A nanobody against an S33 serine aminopeptidase from Gracilibacillus

The target, which may be a single domain of this enzyme, has the sequence: MKEIKIKSSVTLAGTLTMPEQDDQHIAIVMIPGSGKVDRDGNADKKGMDFNIYQELSDFLVSLGYTTLRYDKRGVGKSDGDHLRTGLHDGIEDVQAAIQYIKNDLPVIDKVLLLGHSEGTMIATAVATQVDVGGVILLAGGGETLEEGTKRQREKCPNVT

The starting nanobody (VHH) has the sequence: QVQLQESGGGLVQAGGSLRLSCAASGNIFRIIYMGWYRQAPGKERELVAGILSGGLIHYADSVKGRFTISRDNAKNTVYLQMNSLKPEDTAVYYCAVIVELRDDPGGLYRYWGQGTQVTVSS

Computed backbone of the complex, before any changes:
């Protein structure tokens, strides 16, 4: 587990966690959900630190993935103003996290995005703009509406 | 709040099989993760198997090939099929879930079951 700084339009604070033996060379950027929630999944609420994103990270690391978690702008140890942070800023920050991995972890040859809640929208939007190996959606998971019967395939949905 | 009910534990001879079940009920919007953990006397609780809503499954090395985790989303239930049981599998088995609650969208919460005893005799 290593504390890191990610250079975006502001400096983001994060945690990089690597498996003891990395046979897969895959990193997962974990994108936090809505609200003032830090890299561990804890809100600014007294008495309720469950460390859920840390636990999910530990699970993913046990599968042989490297994980990168970060505090959103104006949350935890990250710079910026949470109240002035929009969806575009979240997309920019994930792109900065991907760039961090490419620059500082050259052994990694595939990056996945894992999104929860609002993070699912950000993950999907980033995946349309940057070549990533895949997306894991916790809140939008395999809904039955995988409607393989999508009829307007020719339409390009605006995913921002 | 969420409640977890484990069942299916008991006493079994080495080489035998057991199937654990854990049903989650309560104020659940969506289950993100379900896992089985175990704690033998004098040892730390350890992950046995886990399943993430995205389909990723992990097994501890000590149970790989012998245990199978599965879930039934319609029943909010996770199962652990334990085959070829060994005396060292003796422990209290706990299920855990990570959920979204209906009245706190975007929040994630972990709940533990009360545990079920598994005893494997030689």
């Amino acid at each position: 587990m290593k504390e890191i700084k990610i250079k975006s339009s502001v400096t983001l604070a994060g945690t990089l966690t690597m498996p003891e033996q990395d046979d897969q060379h895959i990193a997962i950027v974990m994108i936090p959900g809505s609200g003032k929630v830090d890299r561990d999944g804890n809100a600014d609420k007294k008495g309720m630190d469950f460390n859920i994103y840390q636990e999910l990270s530990d699970f993913l690391v046990s599968l042989g993935y490297t994980t990168l978690r970060y505090d959103k702008r104006g949350v935890g140890k990250s710079d910026g103003d949470h109240l002035r942070t929009g969806l575009h800023d979240g997309i920019e920050d994930v792109q900065a996290a991907i760039q961090y991995i490419k620059n500082d972890l050259p052994v990694i040859d595939k990056v996945l995005l894992l999104g929860h809640s609002e993070g699912t929208m950000i993950a999907t939007a980033v995946a349309t703009q940057v070549d990533v190996g895949g997306v894991i959606l916790l809140a939008g998971g395999g809904e039955t509406l995988e409607e393989g019967t999508k009829r307007q395939r020719e339409k390009c949905p605006n995913v921002t | 709040q969420v409640q977890l009910q484990e069942s299916g534990g008991g006493l079994v001879q080495a080489g035998g099989s057991l199937r654990l079940s854990c049903a989650a009920s309560g104020n659940i919007f969506r289950i993100i993760y379900m896992g089985w953990y175990r704690q033998a006397p004098g040892k730390e609780r350890e992950l046995v198997a886990g399943i993430l809503s995205g389909g990723l499954i992990h097994y501890a090395d000590s149970v790989k090939g012998r245990f199978t985790i599965s879930r039934d989303n319609a029943k909010n239930t996770v199962y652990l099929q334990m085959n070829s049981l060994k005396p060292e599998d003796t422990a209290v088995y706990y299920c855990a879930v990570i959920v979204e609650l209906r009245d706190d969208p975007g929040g994630l919460y972990r709940y533990w079951g009360q545990g079920t005893q598994v005893t494997v005799s030689s």

The target site comprises helical residues I52, Y53, E55, L56, F59, L60, S62 and L63, strand residues I136 and L137, and loop residues S34, V37, F50, H116, S117, L138–G140 and P157–V159. It is largely hydrophobic, with scattered polar groups and the acidic E55. All structures and binding outcomes here are computed, and none comes from an experiment.

Numbering runs sequentially along each chain and follows no antibody scheme. Mutations are always in the binder, and each step is compared with the parent sequence, the best design up to that point. The first parent is the starting nanobody, which cannot be placed on the target with confidence.

Step 1. Two CDR2 residues change, G to V at position 50 and H to I at position 58, neither with known contacts. Predicted binding is reduced. The pose remains uncertain, the effects of the two hydrophobic replacements cannot be separated, and the parent stays.

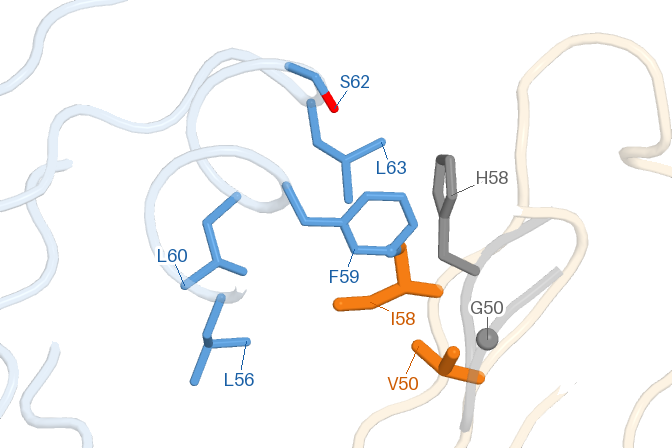
Mutations G50V and H58I with target L56, F59, L60, S62 and L63, showing old side chains in gray, new ones in orange and target residues in blue. Each close-up shows one of several predicted models, with close polar atoms joined by dashes; some don't hold up in repeat predictions, and the text doesn't count them.

Step 2. CDR3 receives E to S at position 100 and R to N at position 110, where the original partners are unknown. This variant is a poorer predicted binder and is set aside. It loses a charge of each sign, but no reliable pose shows whether either matters.

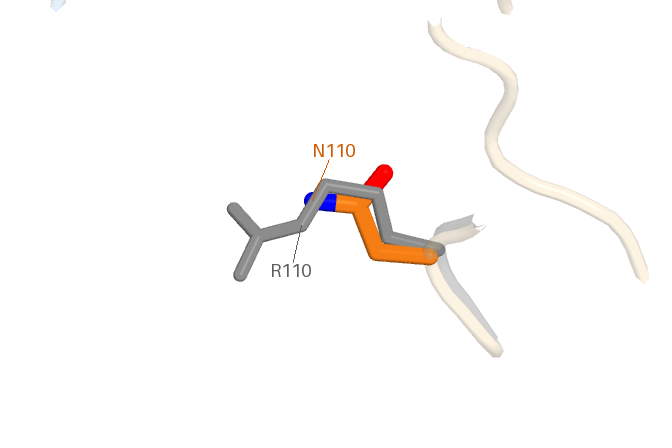
Mutation R110N, with the old binder laid onto the new pose and no target residue near enough to draw.

Step 3. The mutation is H to Q at position 58, a CDR2 histidine with no assignable contacts. Predicted binding is essentially unchanged. Both side chains can form hydrogen bonds, and the pose is still unsettled. The parent keeps histidine.

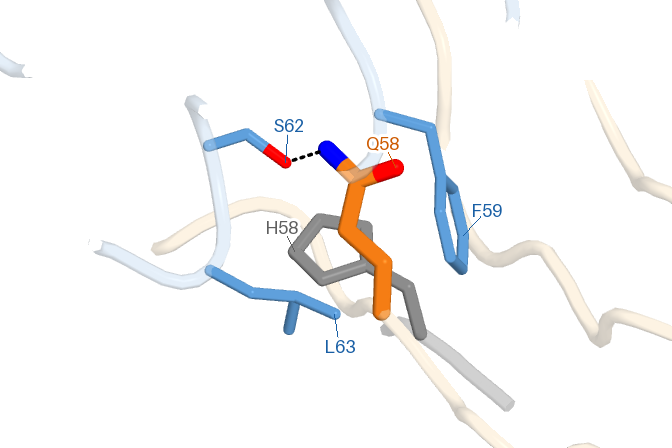
Mutation H58Q with target F59, S62 and L63.

Step 4. Y to P at position 109 replaces a CDR3 aromatic whose partners are undefined. The change is expected to hurt and is dropped. Proline restricts the backbone and may distort the loop, although no dependable pose supports this.

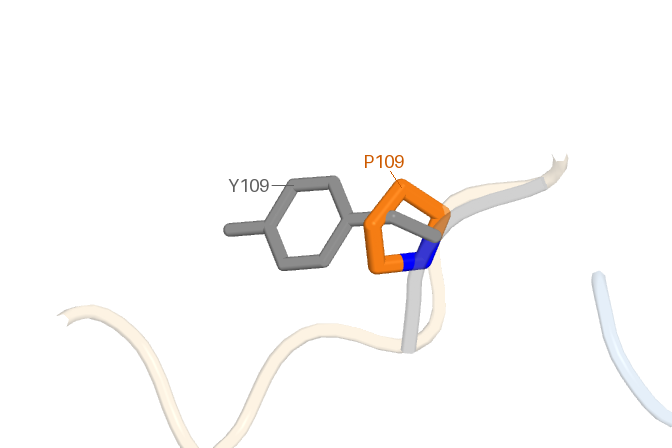
Mutation Y109P, with the old binder superposed on the new pose and no target residue in drawing range.

Step 5. In CDR1, I to D at position 32 puts an acid in place of a hydrophobic residue with no established contacts. Predicted affinity is lower, so isoleucine remains. The variant cannot be placed reliably, but burying a carboxylate at a nonpolar site would be costly.

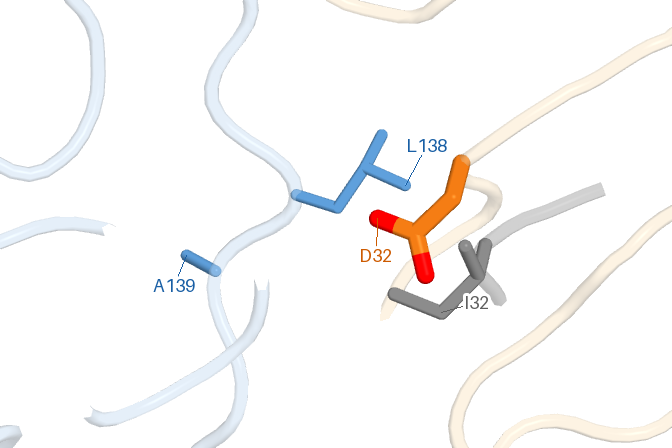
Mutation I32D with target L138 and A139.

Step 6. G to S at position 50 adds a small polar side chain to CDR2, where the glycine has no known partner. This is predicted to weaken binding, and the parent stands. The pose is again uncertain, though together with step 1 the result hints that a side chain is unwelcome here.

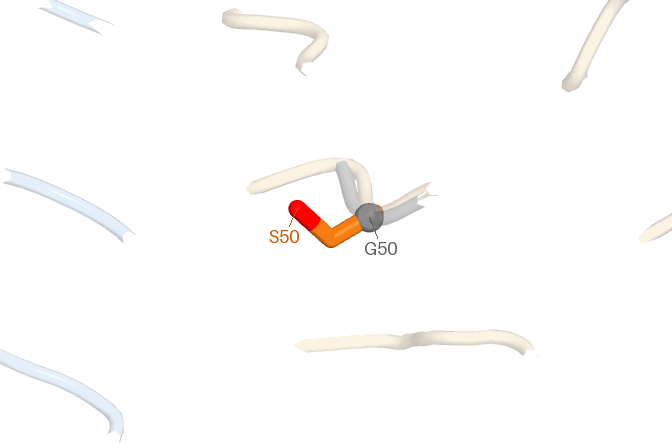
Mutation G50S, with the old binder overlaid on the new pose and no target residue close enough to show.

Step 7. Two CDR3 residues without defined contacts change, L to Y at position 108 and R to K at position 110. The pair is expected to hurt and is not kept. One mutation adds an aromatic ring and the other preserves the charge, but no trustworthy pose points to a cause.

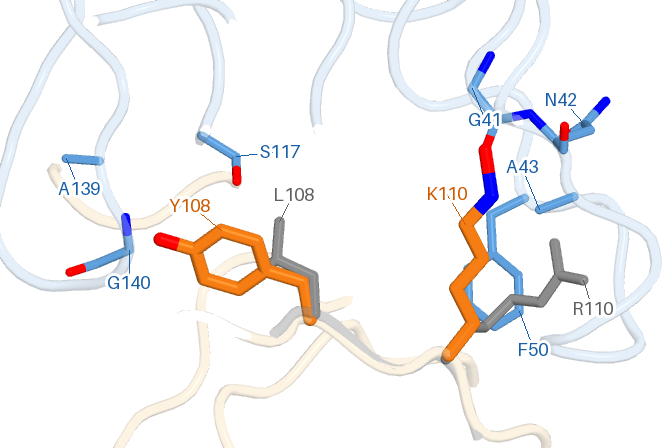
Mutations L108Y and R110K on an overlay of the old binder and new pose, with target residues including F50, S117, A139 and G140.

Step 8. I to M at position 32 in CDR1 accompanies G to V at position 106 in CDR3, and neither original has assignable contacts. Predicted binding is reduced, leaving the parent in place. Lost branching at 32 or lost flexibility at 106 could be responsible, but the pose is too uncertain to say.

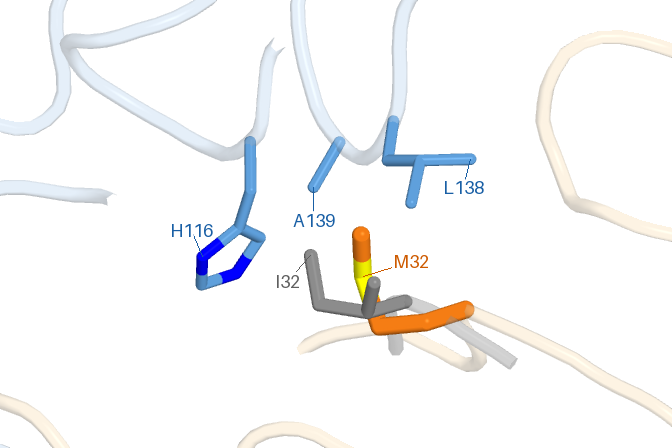
Mutation I32M with target H116, L138 and A139.

Step 9. The mutations are R to S at position 30 in CDR1 and G to S at position 54 in CDR2, both without known partners. Predicted affinity is higher, and the variant becomes the parent sequence. A credible pose now emerges, in which binder S30 has no consistent contact and S54 only grazes target I136 and L137. These contacts explain little. Removing a long charged side chain or stiffening CDR2 may help, but neither mutation is tested alone.

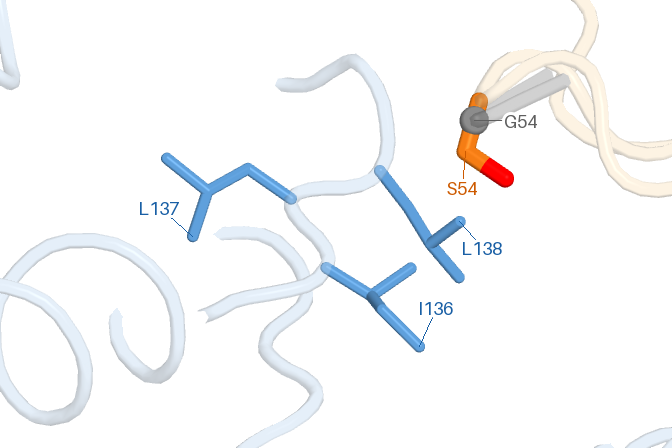
Mutation G54S with target I136, L137 and L138.

Step 10. H to Q at position 58 is tried in this background, where the CDR2 histidine rests against target F59, S62 and L63. It is predicted to strengthen binding and is carried forward. Glutamine stays against F59 and hydrogen-bonds to S62, while binder L56 gains contact with F59. The flexible amide probably suits this polar spot beside hydrophobic helix residues. The same mutation makes no clear difference in step 3, perhaps because it needs a settled pose.

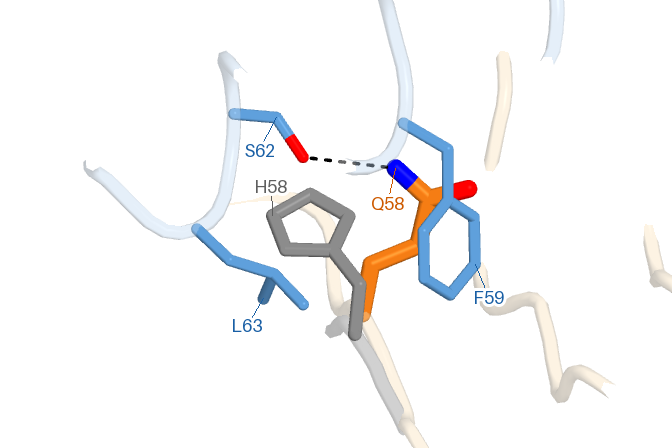
Mutation H58Q with target F59, S62 and L63.

Step 11. Q to H at position 58 is combined with I to M at position 98 in CDR3. The glutamine contacts target F59 and hydrogen-bonds to S62, and the isoleucine lies against target I52. Predicted affinity is much lower, and both are discarded. Histidine touches F59, S62 and L63 and bonds to the S62 backbone, methionine reaches I52 and E55, and binder R110 gains packing against E55. However, binder L56 loses target F59, and binder E100 loses its packing against target H116. Step 10 suggests that the histidine accounts for part of the decline, while the methionine's share is unknown.

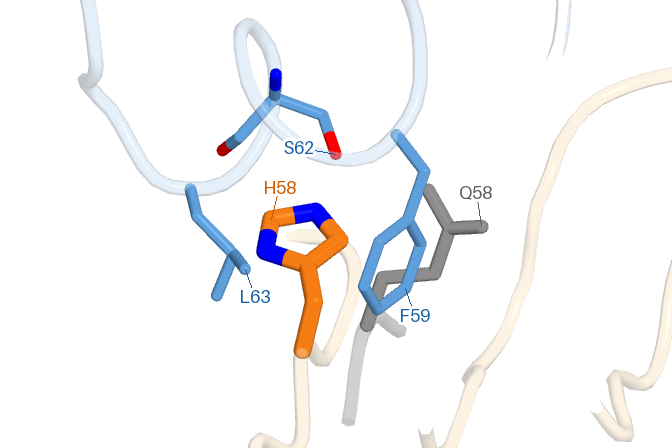
Mutation Q58H with target F59, S62 and L63.

Step 12. G to R at position 50 replaces a CDR2 glycine that only brushes target F59. The result is a poorer predicted binder, and glycine is retained. Arginine forms a salt bridge with target E55 and lies against F59, and the pose shifts, with binder L52 gaining target L56. Given the serine and valine variants, a plausible reading is that a side chain here disturbs the fit by more than a salt bridge repays.

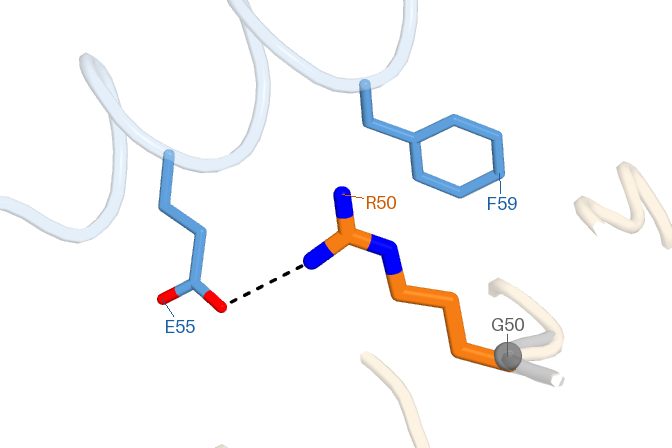
Mutation G50R with target E55 and F59, the old binder laid onto the new pose.

Step 13. CDR3 receives G to T at position 106 and L to F at position 108. The glycine makes marginal contact with target H116 and S117, and the leucine sits against target I52, Y53 and H116. Predicted binding is reduced, so the parent is unchanged. The pose moves, threonine meets target S34, and phenylalanine keeps the leucine's partners. Added bulk at either position may displace the loop.

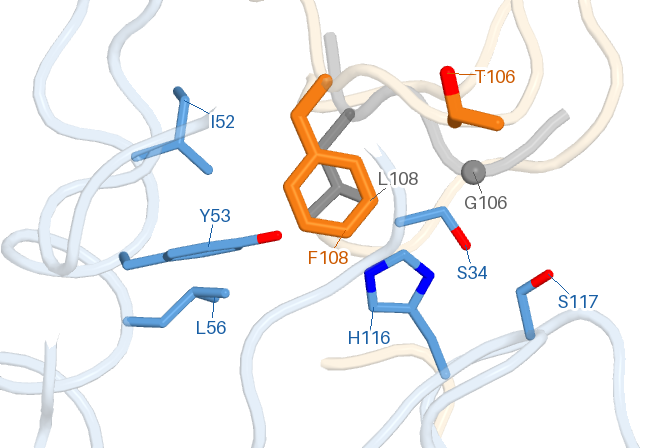
Mutations G106T and L108F with target S34, I52, Y53, L56, H116 and S117.

Step 14. G to L at position 107 alters a CDR3 glycine that has no persistent target contact. Predicted binding is improved, and this variant is the new parent sequence. Leucine just reaches target V37, while binder E100 loses its hydrogen bond and packing with target H116. The contacts do not account for the gain, which may come from a less flexible loop.

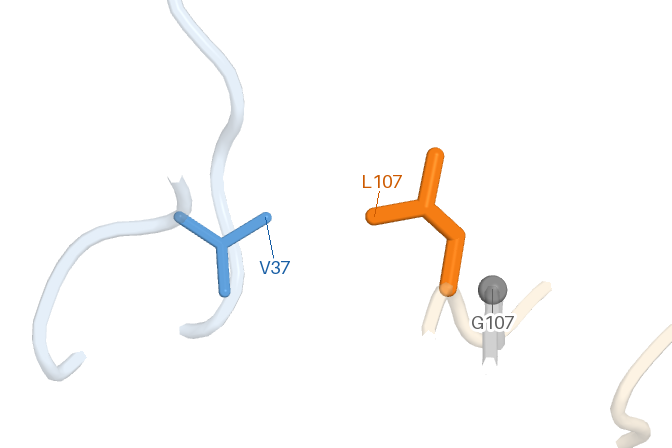
Mutation G107L with target V37.

Step 15. L to F at position 108 is made alone, at the CDR3 leucine lying against target I52, Y53 and H116. It is predicted to weaken binding sharply and is not adopted. Phenylalanine has the same partners, and binder S53 gains a hydrogen bond to the backbone of target L138, so the contacts do not explain the loss. Shape may, since a rigid ring could fit this patch less well than leucine, in keeping with steps 7 and 13.

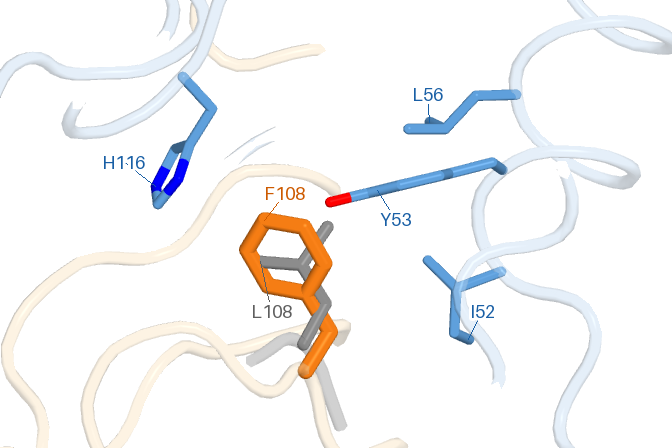
Mutation L108F with target I52, Y53, L56 and H116.

Step 16. S to I at position 30 is paired with R to Y at position 110. The CDR1 serine now touches target A139, and the CDR3 arginine forms a salt bridge with target E55 and a hydrogen bond to the backbone of target F50. Predicted affinity is lower, and the parent stays. Isoleucine contacts A139 and G140. Tyrosine lies against E55 and hydrogen-bonds to it, but the charge pair and the F50 bond are gone. That loss is a plausible cause, although the isoleucine may also contribute.

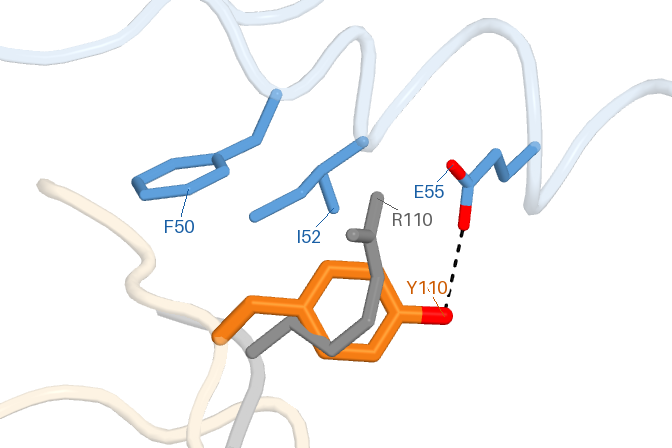
Mutation R110Y with target F50, I52 and E55.

Step 17. L to V at position 52 shortens a CDR2 side chain that contacts target F59 and L138. This is a far poorer predicted binder, so leucine is kept. The pose is no longer reliable. Valine is hydrophobic too, but probably lacks the reach to join the helix and loop residues.

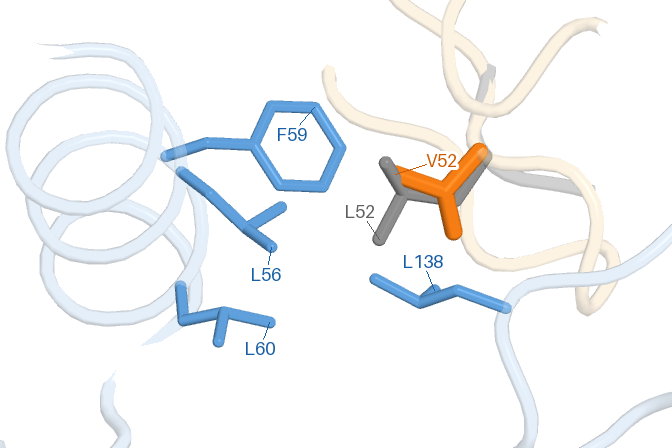
Mutation L52V with target L56, F59, L60 and L138.

Step 18. L to G at position 56 removes a CDR2 side chain nestled against target F59, L63 and V159. Predicted binding is greatly reduced, and the mutation is dropped. The binder again cannot be placed with confidence, which suggests that this leucine is a hydrophobic anchor.

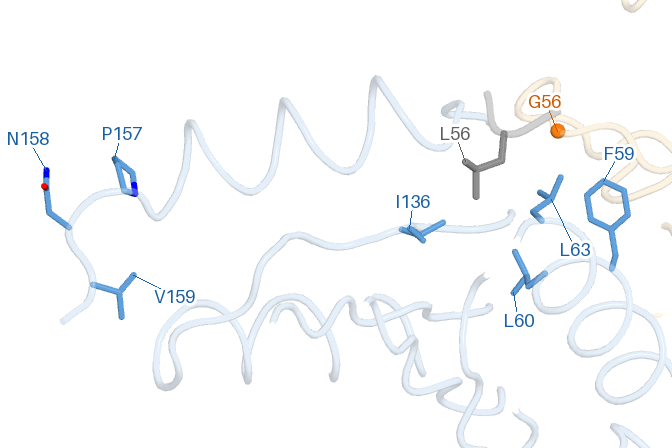
Mutation L56G with target residues including F59, L60, L63 and V159.

The best design is the parent from step 14, carrying R30S, G54S, H58Q and G107L. It is a far better predicted binder than the start, and its modelled interface is of moderate confidence.

Its sequence is: QVQLQESGGGLVQAGGSLRLSCAASGNIFSIIYMGWYRQAPGKERELVAGILSSGLIQYADSVKGRFTISRDNAKNTVYLQMNSLKPEDTAVYYCAVIVELRDDPGLLYRYWGQGTQVTVSS

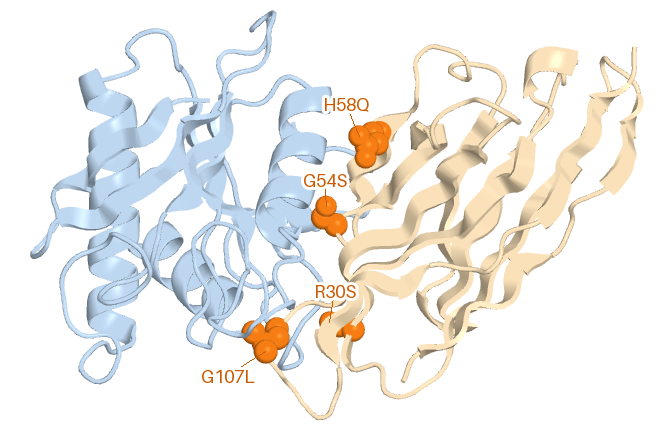
The whole final complex, with the target in pale blue, the binder in pale orange and side chains that differ from the start as orange spheres.

The predictions favor hydrophobic side chains of the right size around target F59. Binder L52 spans F59 and L138, and binder L56 covers F59, L63 and V159, supported by binder Y33 on F59 and binder I32 on L138. On a neighboring patch, binder I98 meets target I52, and binder L108 meets target I52, Y53 and H116.

Among polar contacts, the predictions favor glutamine at 58 for target S62. The best model also has binder R110 engaging target E55 and the F50 backbone, though this arginine is never mutated alone, and binder S53 bonding to the backbone of target A139. Serines at 30 and 54, tested as a pair, and leucine at 107 are favored despite making little contact.

The predictions disfavor shortening binder L52 or L56, and they disfavor an aromatic at 108, an acid at 32, proline at 109 and each side chain tried at 50. For this target, preserving the hydrophobic fit is expected to matter more than adding contacts.